# A Nanobody Against Piso0_005737 of Pichia sorbitophila

The starting design was a 121-residue nanobody (VHH) that rested all three of its CDR loops on a largely helical face of the Pichia sorbitophila protein Piso0_005737. Every structure and outcome described here came from computational prediction, and none from laboratory measurement.

Target sequence: MILTCRSLDPQYVMRNETQVKSLEIDEVTWQAIITASLRKLYGIFGEASHFDLVQVFNNDPRLQAIIRIHYADESKFINSLMAYTFKLNRFTGGDIEASSHVKVIEILPD

Starting nanobody: QVQLVESGGGLVQAGDSLRLSCAASGLTSDILVMGWFRQAPGREREFVASIVLIVDRTYGTDSVKGRFAISRDNAKNTMYLQMNSLKPEDTAVYYCAADDIDNTSSDWDYWGQGTQVTVSS

Predicted complex (target, then binder):
């Protein structure tokens, strides 16, 4: 799966463009976001789901990640990520109050 | 249900260290993050530091980076803020806070009553 983090508040992004463009999501933060999405929808059962964080992108492209999951878990991850809305600074710290969600860009066979 | 109680504040001199404690009760698996905020007289409350409970990851604001360290003792349900090299501008009421995984508002869900830290020159 190829994932991206997107803001749900375009007016906030426009008012804070410089600060938003400097945001980075590292490997540990992606781990936390994906785990929180699984826990929110499926509880402890979802939180135990295995995934490998293969690569993180913060420059070109920005705020993207590649994860590897078991093919049988595809719907579980899609549903969890689609259902989860959050304030990004709860994961990254700081004062940037960006309502955010994770969008699945692409699902690769391997 | 969630209750947060701060302690460890006091009057110290510039350059001193102080450790704040936040005793938490009623924590659930739905708590994403715990953290410290501070408010000086006549100023807005500001973020100081946080710990993301899922991954034990910490953050600190730029003005305290390298001087303050947040940590947690899971066995005691207690969060700490170790404050080193204190400056007069660190003088404030320090608040412990916690937030649910699904909170989308600007305000965190749970707050303590605060503890006063005063740093004299």
């Amino acid at each position: 799966m190829i994932l991206t983090c997107r803001s749900l508040d375009p007016q906030y992004v426009m008012r804070n463009e410089t600060q938003v463009k400097s945001l980075e999501i590292d490997e540990v933060t992606w781990q936390a976001i994906i785990t929180a999405s699984l826990r929110k929808l499926y509880g402890i059962f979802g939180e135990a789901s295995h995934f490998d964080l293969v690569q993180v992108f913060n420059n070109d492209p920005r705020l993207q990640a590649i994860i590897r999951i078991h093919y049988a878990d595809e719907s579980k991850f899609i549903n969890s990520l689609m259902a989860y809305t959050f304030k990004l600074n709860r994961f990254t710290g700081g004062d940037i109050e960006a309502s955010s969600h994770v969008k699945v860009i692409e699902i690769l066979p391997d | 249900q969630v209750q947060l109680v701060e302690s460890g504040g006091g009057l110290v001199q510039a350059g001193d260290s102080l450790r704040l404690s936040c005793a938490a009760s009623g924590l659930t698996s739905d708590i994403l993050v715990m953290g410290w905020f501070r408010q000086a007289p006549g100023r807005e409350r500001e973020f100081v530091a946080s710990i993301v409970l899922i991954v034990d990851r910490t953050y600190g604001t730029d003005s305290v980076k390298g001087r303050f360290a947040i940590s947690r003792d899971n066995a005691k349900n207690t969060m700490y803020l170790q404050m080193n090299s204190l400056k007069p501008e660190d003088t404030a009421v320090y608040y412990c806070a916690a937030d649910d995984i699904d909170n989308t508002s600007s305000d965190w869900d749970y707050w303590g009553q605060g503890t006063q830290v005063t740093v004299s020159s």

Residues are numbered sequentially along each chain, without an antibody numbering scheme. The binder's CDR2 lay along the target helix bearing V28 to K40, while CDR1 met target residues R39, R90 and F91. CDR3 spanned that helix and the target's Y84 to R90 stretch. Each mutant was made from, and compared with, the best design so far, called the incumbent.

## 1. I to Q at position 101

Binder I101, in CDR3, packed against target R39 and K40 and made a backbone hydrogen bond to Y84. Put simply, glutamine here was predicted to make the binder stick far less tightly. No reliable pose emerged. The long aliphatic stems of arginine and lysine probably needed a nonpolar partner.

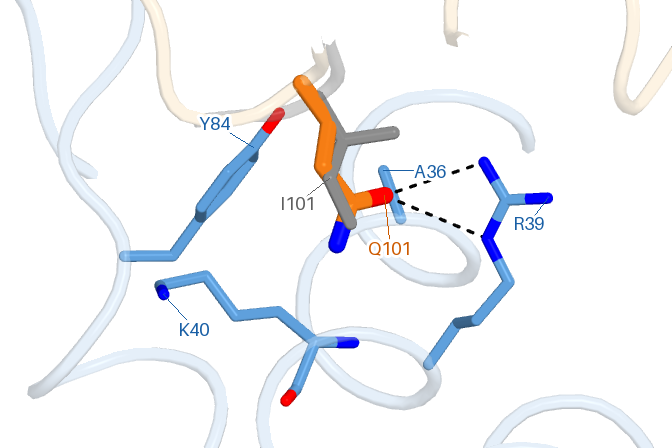
I to Q at position 101, with the old side chain gray, the new one orange, and target A36, R39, K40 and Y84 blue. These views use one predicted model apiece and draw its polar contacts as dashes; a bond that most other predictions lack is treated as absent in the text.

## 2. R to Y at position 57

In CDR2, R57 formed a salt bridge with target D26 and leaned on V28. With tyrosine, the binder was expected to bind less avidly. The ring still met V28 and hydrogen-bonded to D26, and binder I54 gained contact with target A32. A neutral hydrogen bond was apparently a poor substitute for the charge pair.

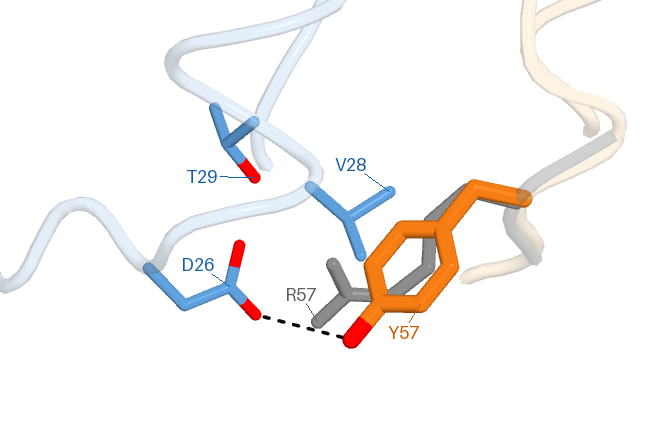
R to Y at position 57, beside target D26, V28 and T29.

## 3. D to L at position 99

D99 of CDR3 made a salt bridge with target R90. Following the change to leucine, the target was predicted to be bound worse than by the incumbent. Leucine touched R90 but could not pair with its charge. Binder S106 and W108 lost R90, and V52 lost target F91, suggesting that aspartate had organized its neighbors.

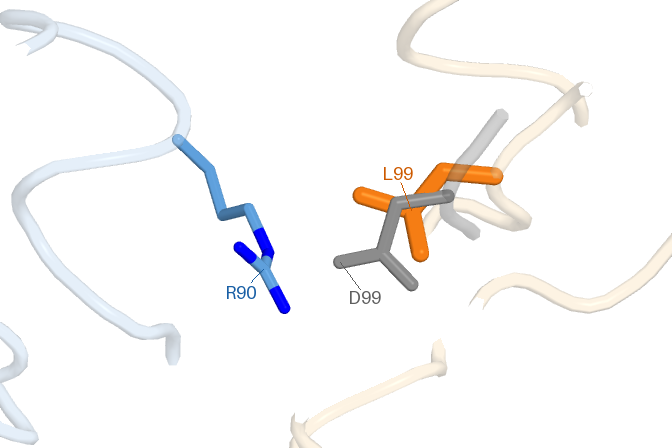
D to L at position 99, with target R90.

## 4. T to D at position 104

T104, also in CDR3, rested on target T85. With aspartate in its place, computed affinity held roughly steady, and the mutation was not kept. The new residue touched target T85 and F86 but formed no salt bridge, which may explain why its charge brought no clear benefit.

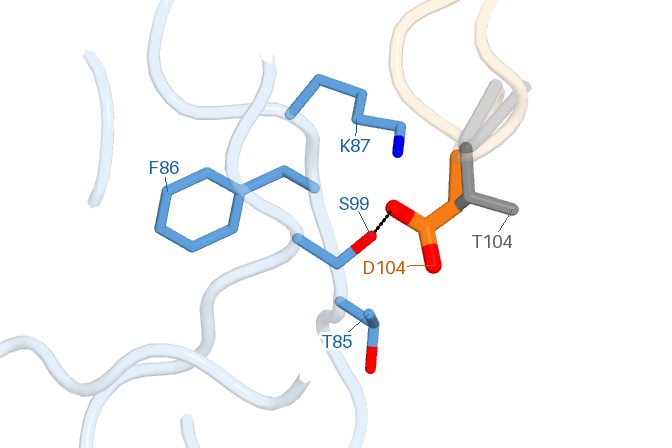
T to D at position 104, near target T85, F86 and K87.

## 5. L to A at position 32

L32 in CDR1 packed against target F91. The modelled complex bearing alanine was likely far looser than the incumbent's, and its arrangement was uncertain. A lone methyl group presumably left too little hydrophobic surface against the aromatic ring.

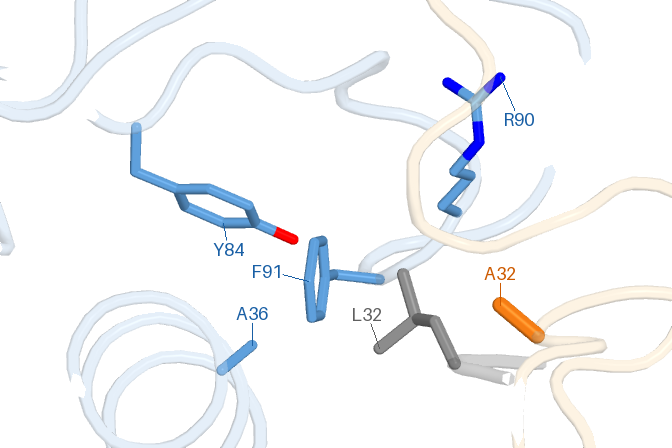
L to A at position 32, among target A36, Y84, R90 and F91.

## 6. V to L at position 33

V33 of CDR1 lay against target R90. Put simply, leucine was predicted to loosen the binder's grip greatly. The mutant could not be placed with confidence. Because both residues are nonpolar, the extra length or altered branching was the likely problem.

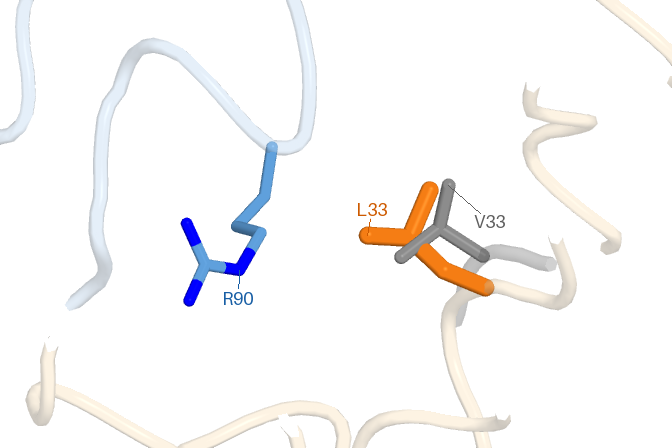
V to L at position 33, with target R90.

## 7. N to Y at position 103

N103 in CDR3 only grazed target K87 and R90. With tyrosine, the binder was expected to bind much less avidly. No dependable pose resulted, and the sparse original contacts did not explain why. An effect on loop shape was one possibility.

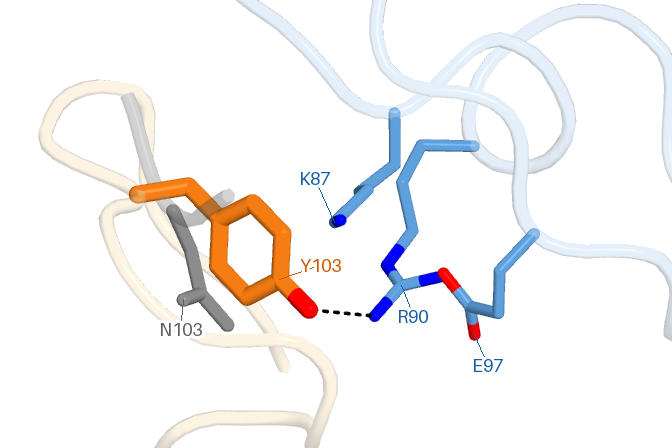
N to Y at position 103, near target K87, R90 and E97.

## 8. I to D at position 54

I54 of CDR2 sat on the target helix, against T35, A36 and R39. Following the mutation to aspartate, predicted binding was worse than the incumbent's. D54 formed a salt bridge with R39, but gave up the packing and approached the like charge of target E47. Those costs seemingly outweighed the new pair.

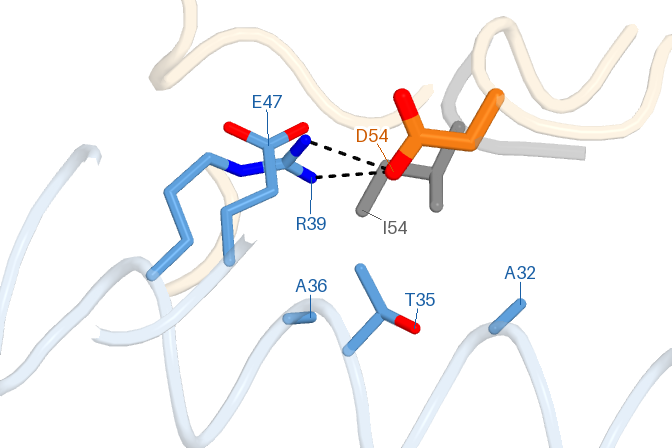
I to D at position 54, with target T35, A36, R39 and E47.

## 9. I to R at position 54

The same isoleucine, nestled against target T35, A36 and R39, next became arginine. Computed affinity fell steeply, and no convincing pose was found. Arginine probably disrupted the packing while also repelling R39. With both charges faring poorly, the site appeared to prefer a nonpolar side chain.

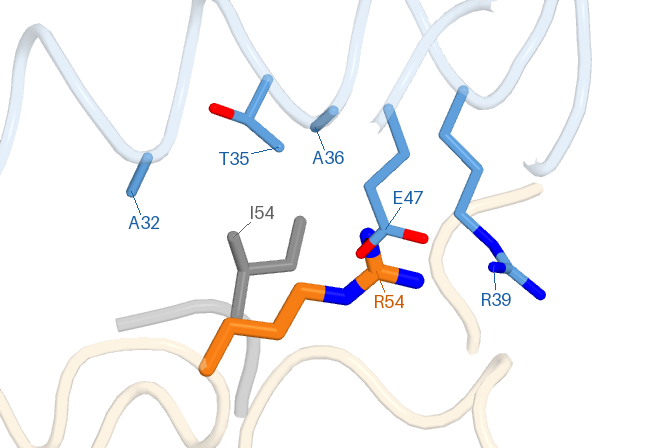
I to R at position 54, with target T35, A36, R39 and E47.

## 10. D to E at position 99

This mutation lengthened the CDR3 acid paired with target R90 by one methylene. The modelled complex was likely looser than the incumbent's. Glutamate packed against R90 and kept the salt bridge, but binder S105 lost its backbone hydrogen bond to R90, and V52 lost target F91. Taken with the leucine mutant, this suggested that both charge and length mattered.

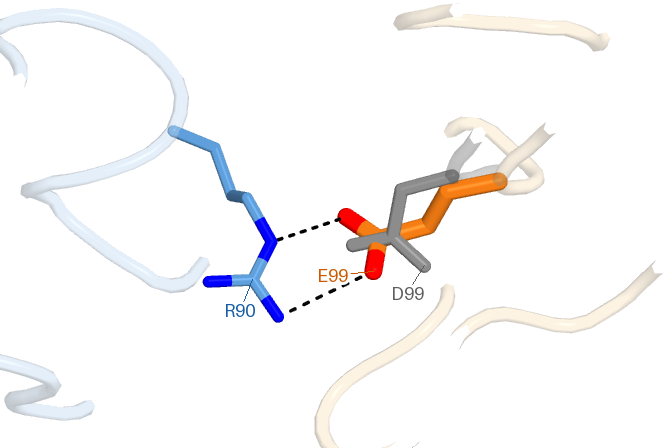
D to E at position 99, with target R90.

## 11. V to W at position 55

V55 in CDR2 touched target V28 and A32. Put simply, tryptophan was predicted to make the binder stick far less tightly. The mutant had no trustworthy placement, perhaps because the bulky indole could not fit so close to the helix.

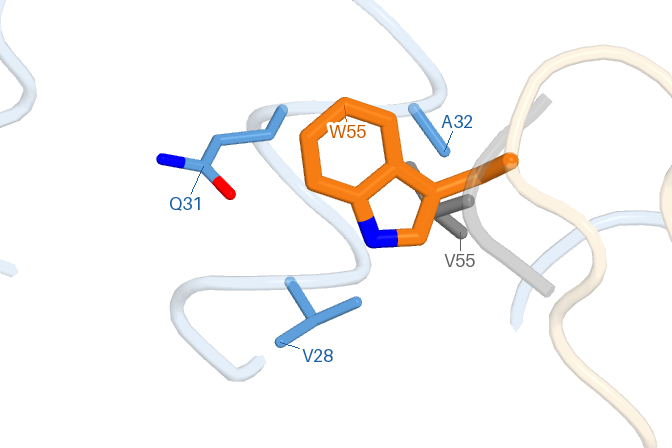
V to W at position 55, beside target V28, Q31 and A32.

## 12. S to D at position 106

S106 of CDR3 made a backbone hydrogen bond to target R90. With aspartate, the binder was expected to bind more avidly, and this mutant became the incumbent. D106 kept that bond and added a salt bridge with target K87. The new pair apparently outweighed its contact with the like-charged target E97.

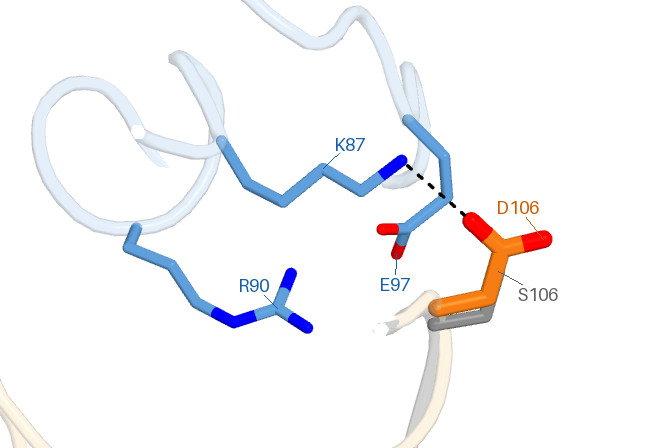
S to D at position 106, among target K87, R90 and E97.

## 13. I to D at position 31

I31 in CDR1 only brushed target R39. Following the change to aspartate, the target was predicted to be bound far worse than by the incumbent. No credible pose emerged, despite the nearby positive charge. The contacts offered little explanation, though isoleucine may have supported the loop itself.

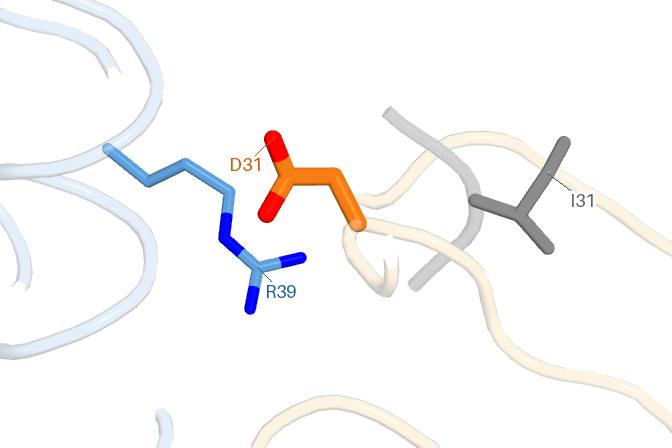
I to D at position 31, laid onto the earlier design's pose, with target R39.

## 14. D to E at position 99

Glutamate was tried again, now alongside D106, replacing an aspartate that both packed against and paired with target R90. Computed affinity fell sharply. Both interactions survived, but binder V33, F47 and V52 lost contact with target R90, G94 and F91, respectively. Again, the longer acid seemed to preserve its own partnership at the expense of the surrounding fit.

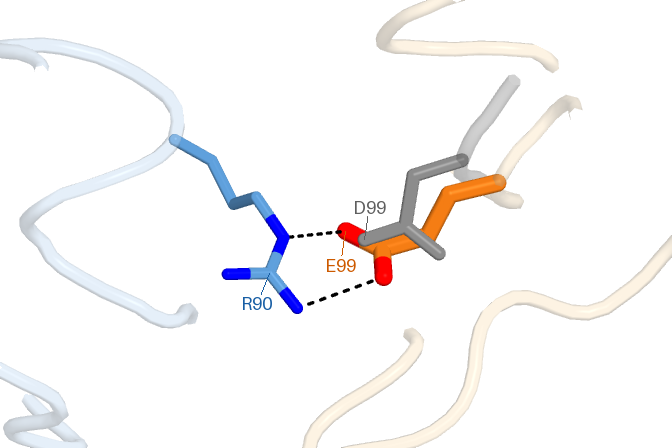
D to E at position 99 in the D106 background, with target R90.

## 15. S to F at position 50

S50 of CDR2 made only glancing contact with target G93. The modelled complex bearing phenylalanine was likely much looser than the incumbent's. The ring found no consistent target partner, while binder F47 lost target G94 and D99 lost its packing against R90. The added bulk may have displaced the binder.

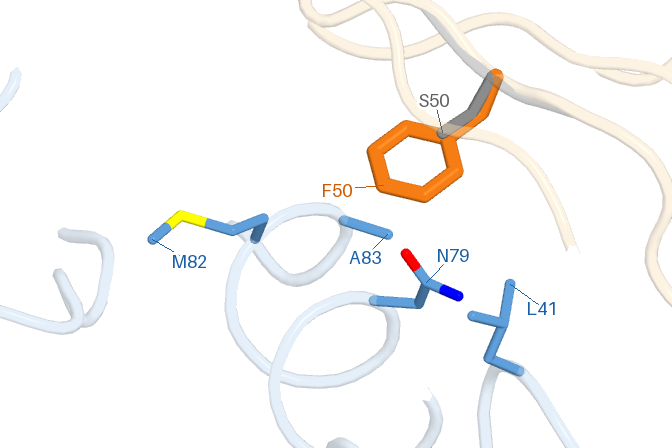
S to F at position 50, with the old binder laid onto the new pose and target L41, N79, M82 and A83 drawn.

## 16. L to I at position 32

This mutation exchanged the CDR1 leucine lying against target F91 for its isomer. Put simply, isoleucine was predicted to make the binder stick more tightly, and it was carried forward with D106. I32 still met F91. Binder framework residue F47 gained a backbone hydrogen bond to target D95, while D102 stopped packing against target K40. Unlike alanine, isoleucine preserved hydrophobic bulk, and its branching may have seated the binder better.

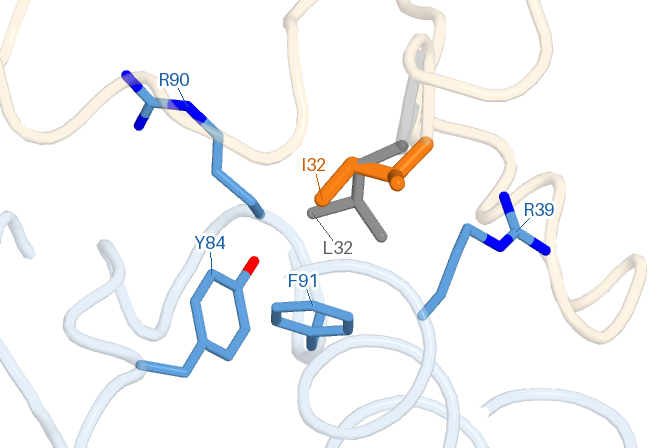
L to I at position 32, among target R39, Y84, R90 and F91.

## 17. Y to N at position 59

In the incumbent, Y59 of CDR2 hydrogen-bonded to target T29 and the F91 backbone, and packed against F91, T92 and G93. With asparagine, the binder was expected to bind more avidly, so the mutation was kept. N59 retained the bond to F91 and the contacts with T92 and G93. Binder R57 took over hydrogen bonding to T29, although I101 lost its backbone bond to target Y84. The smaller residue plausibly let CDR2 settle more favorably.

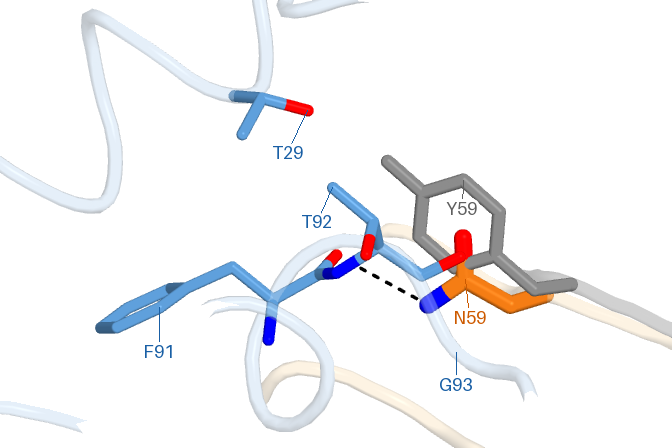
Y to N at position 59, with target T29, F91, T92 and G93.

## What the target wanted from a binder

The best design combined S to D at position 106, L to I at position 32 and Y to N at position 59. Its interface was modelled with confidence, and its predicted binding was far better than that of the starting design.

Final nanobody: QVQLVESGGGLVQAGDSLRLSCAASGLTSDIIVMGWFRQAPGREREFVASIVLIVDRTNGTDSVKGRFAISRDNAKNTMYLQMNSLKPEDTAVYYCAADDIDNTSDDWDYWGQGTQVTVSS

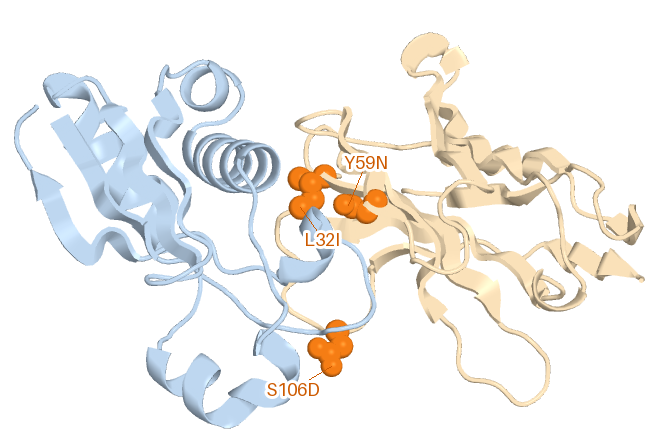
The final complex, with the target pale blue, the binder pale orange, and side chains differing from the start as orange spheres.

The predictions favored closely fitted aliphatic residues on the binder: I32 against target F91, V33 against R90, and I54, V55 and I101 along the helix from V28 to K40. They also favored specific charge pairs, joining binder R57 to target D26, D99 to R90, and D106 to K87. At position 59, a compact amide that bonded to the target's F91 backbone was preferred to tyrosine. Target R90 was a hub, also engaged by binder S105, D106 and W108, while position 104 accepted either threonine or aspartate.

The predictions argued against extra bulk at binder positions 33, 50, 55 and 103, shrinking position 32 to alanine, and making positions 31, 54 or 101 polar or charged. They also disfavored removing the charge at 57 or 99, or lengthening the acid at 99. An added salt bridge appeared to help only where the existing fit survived.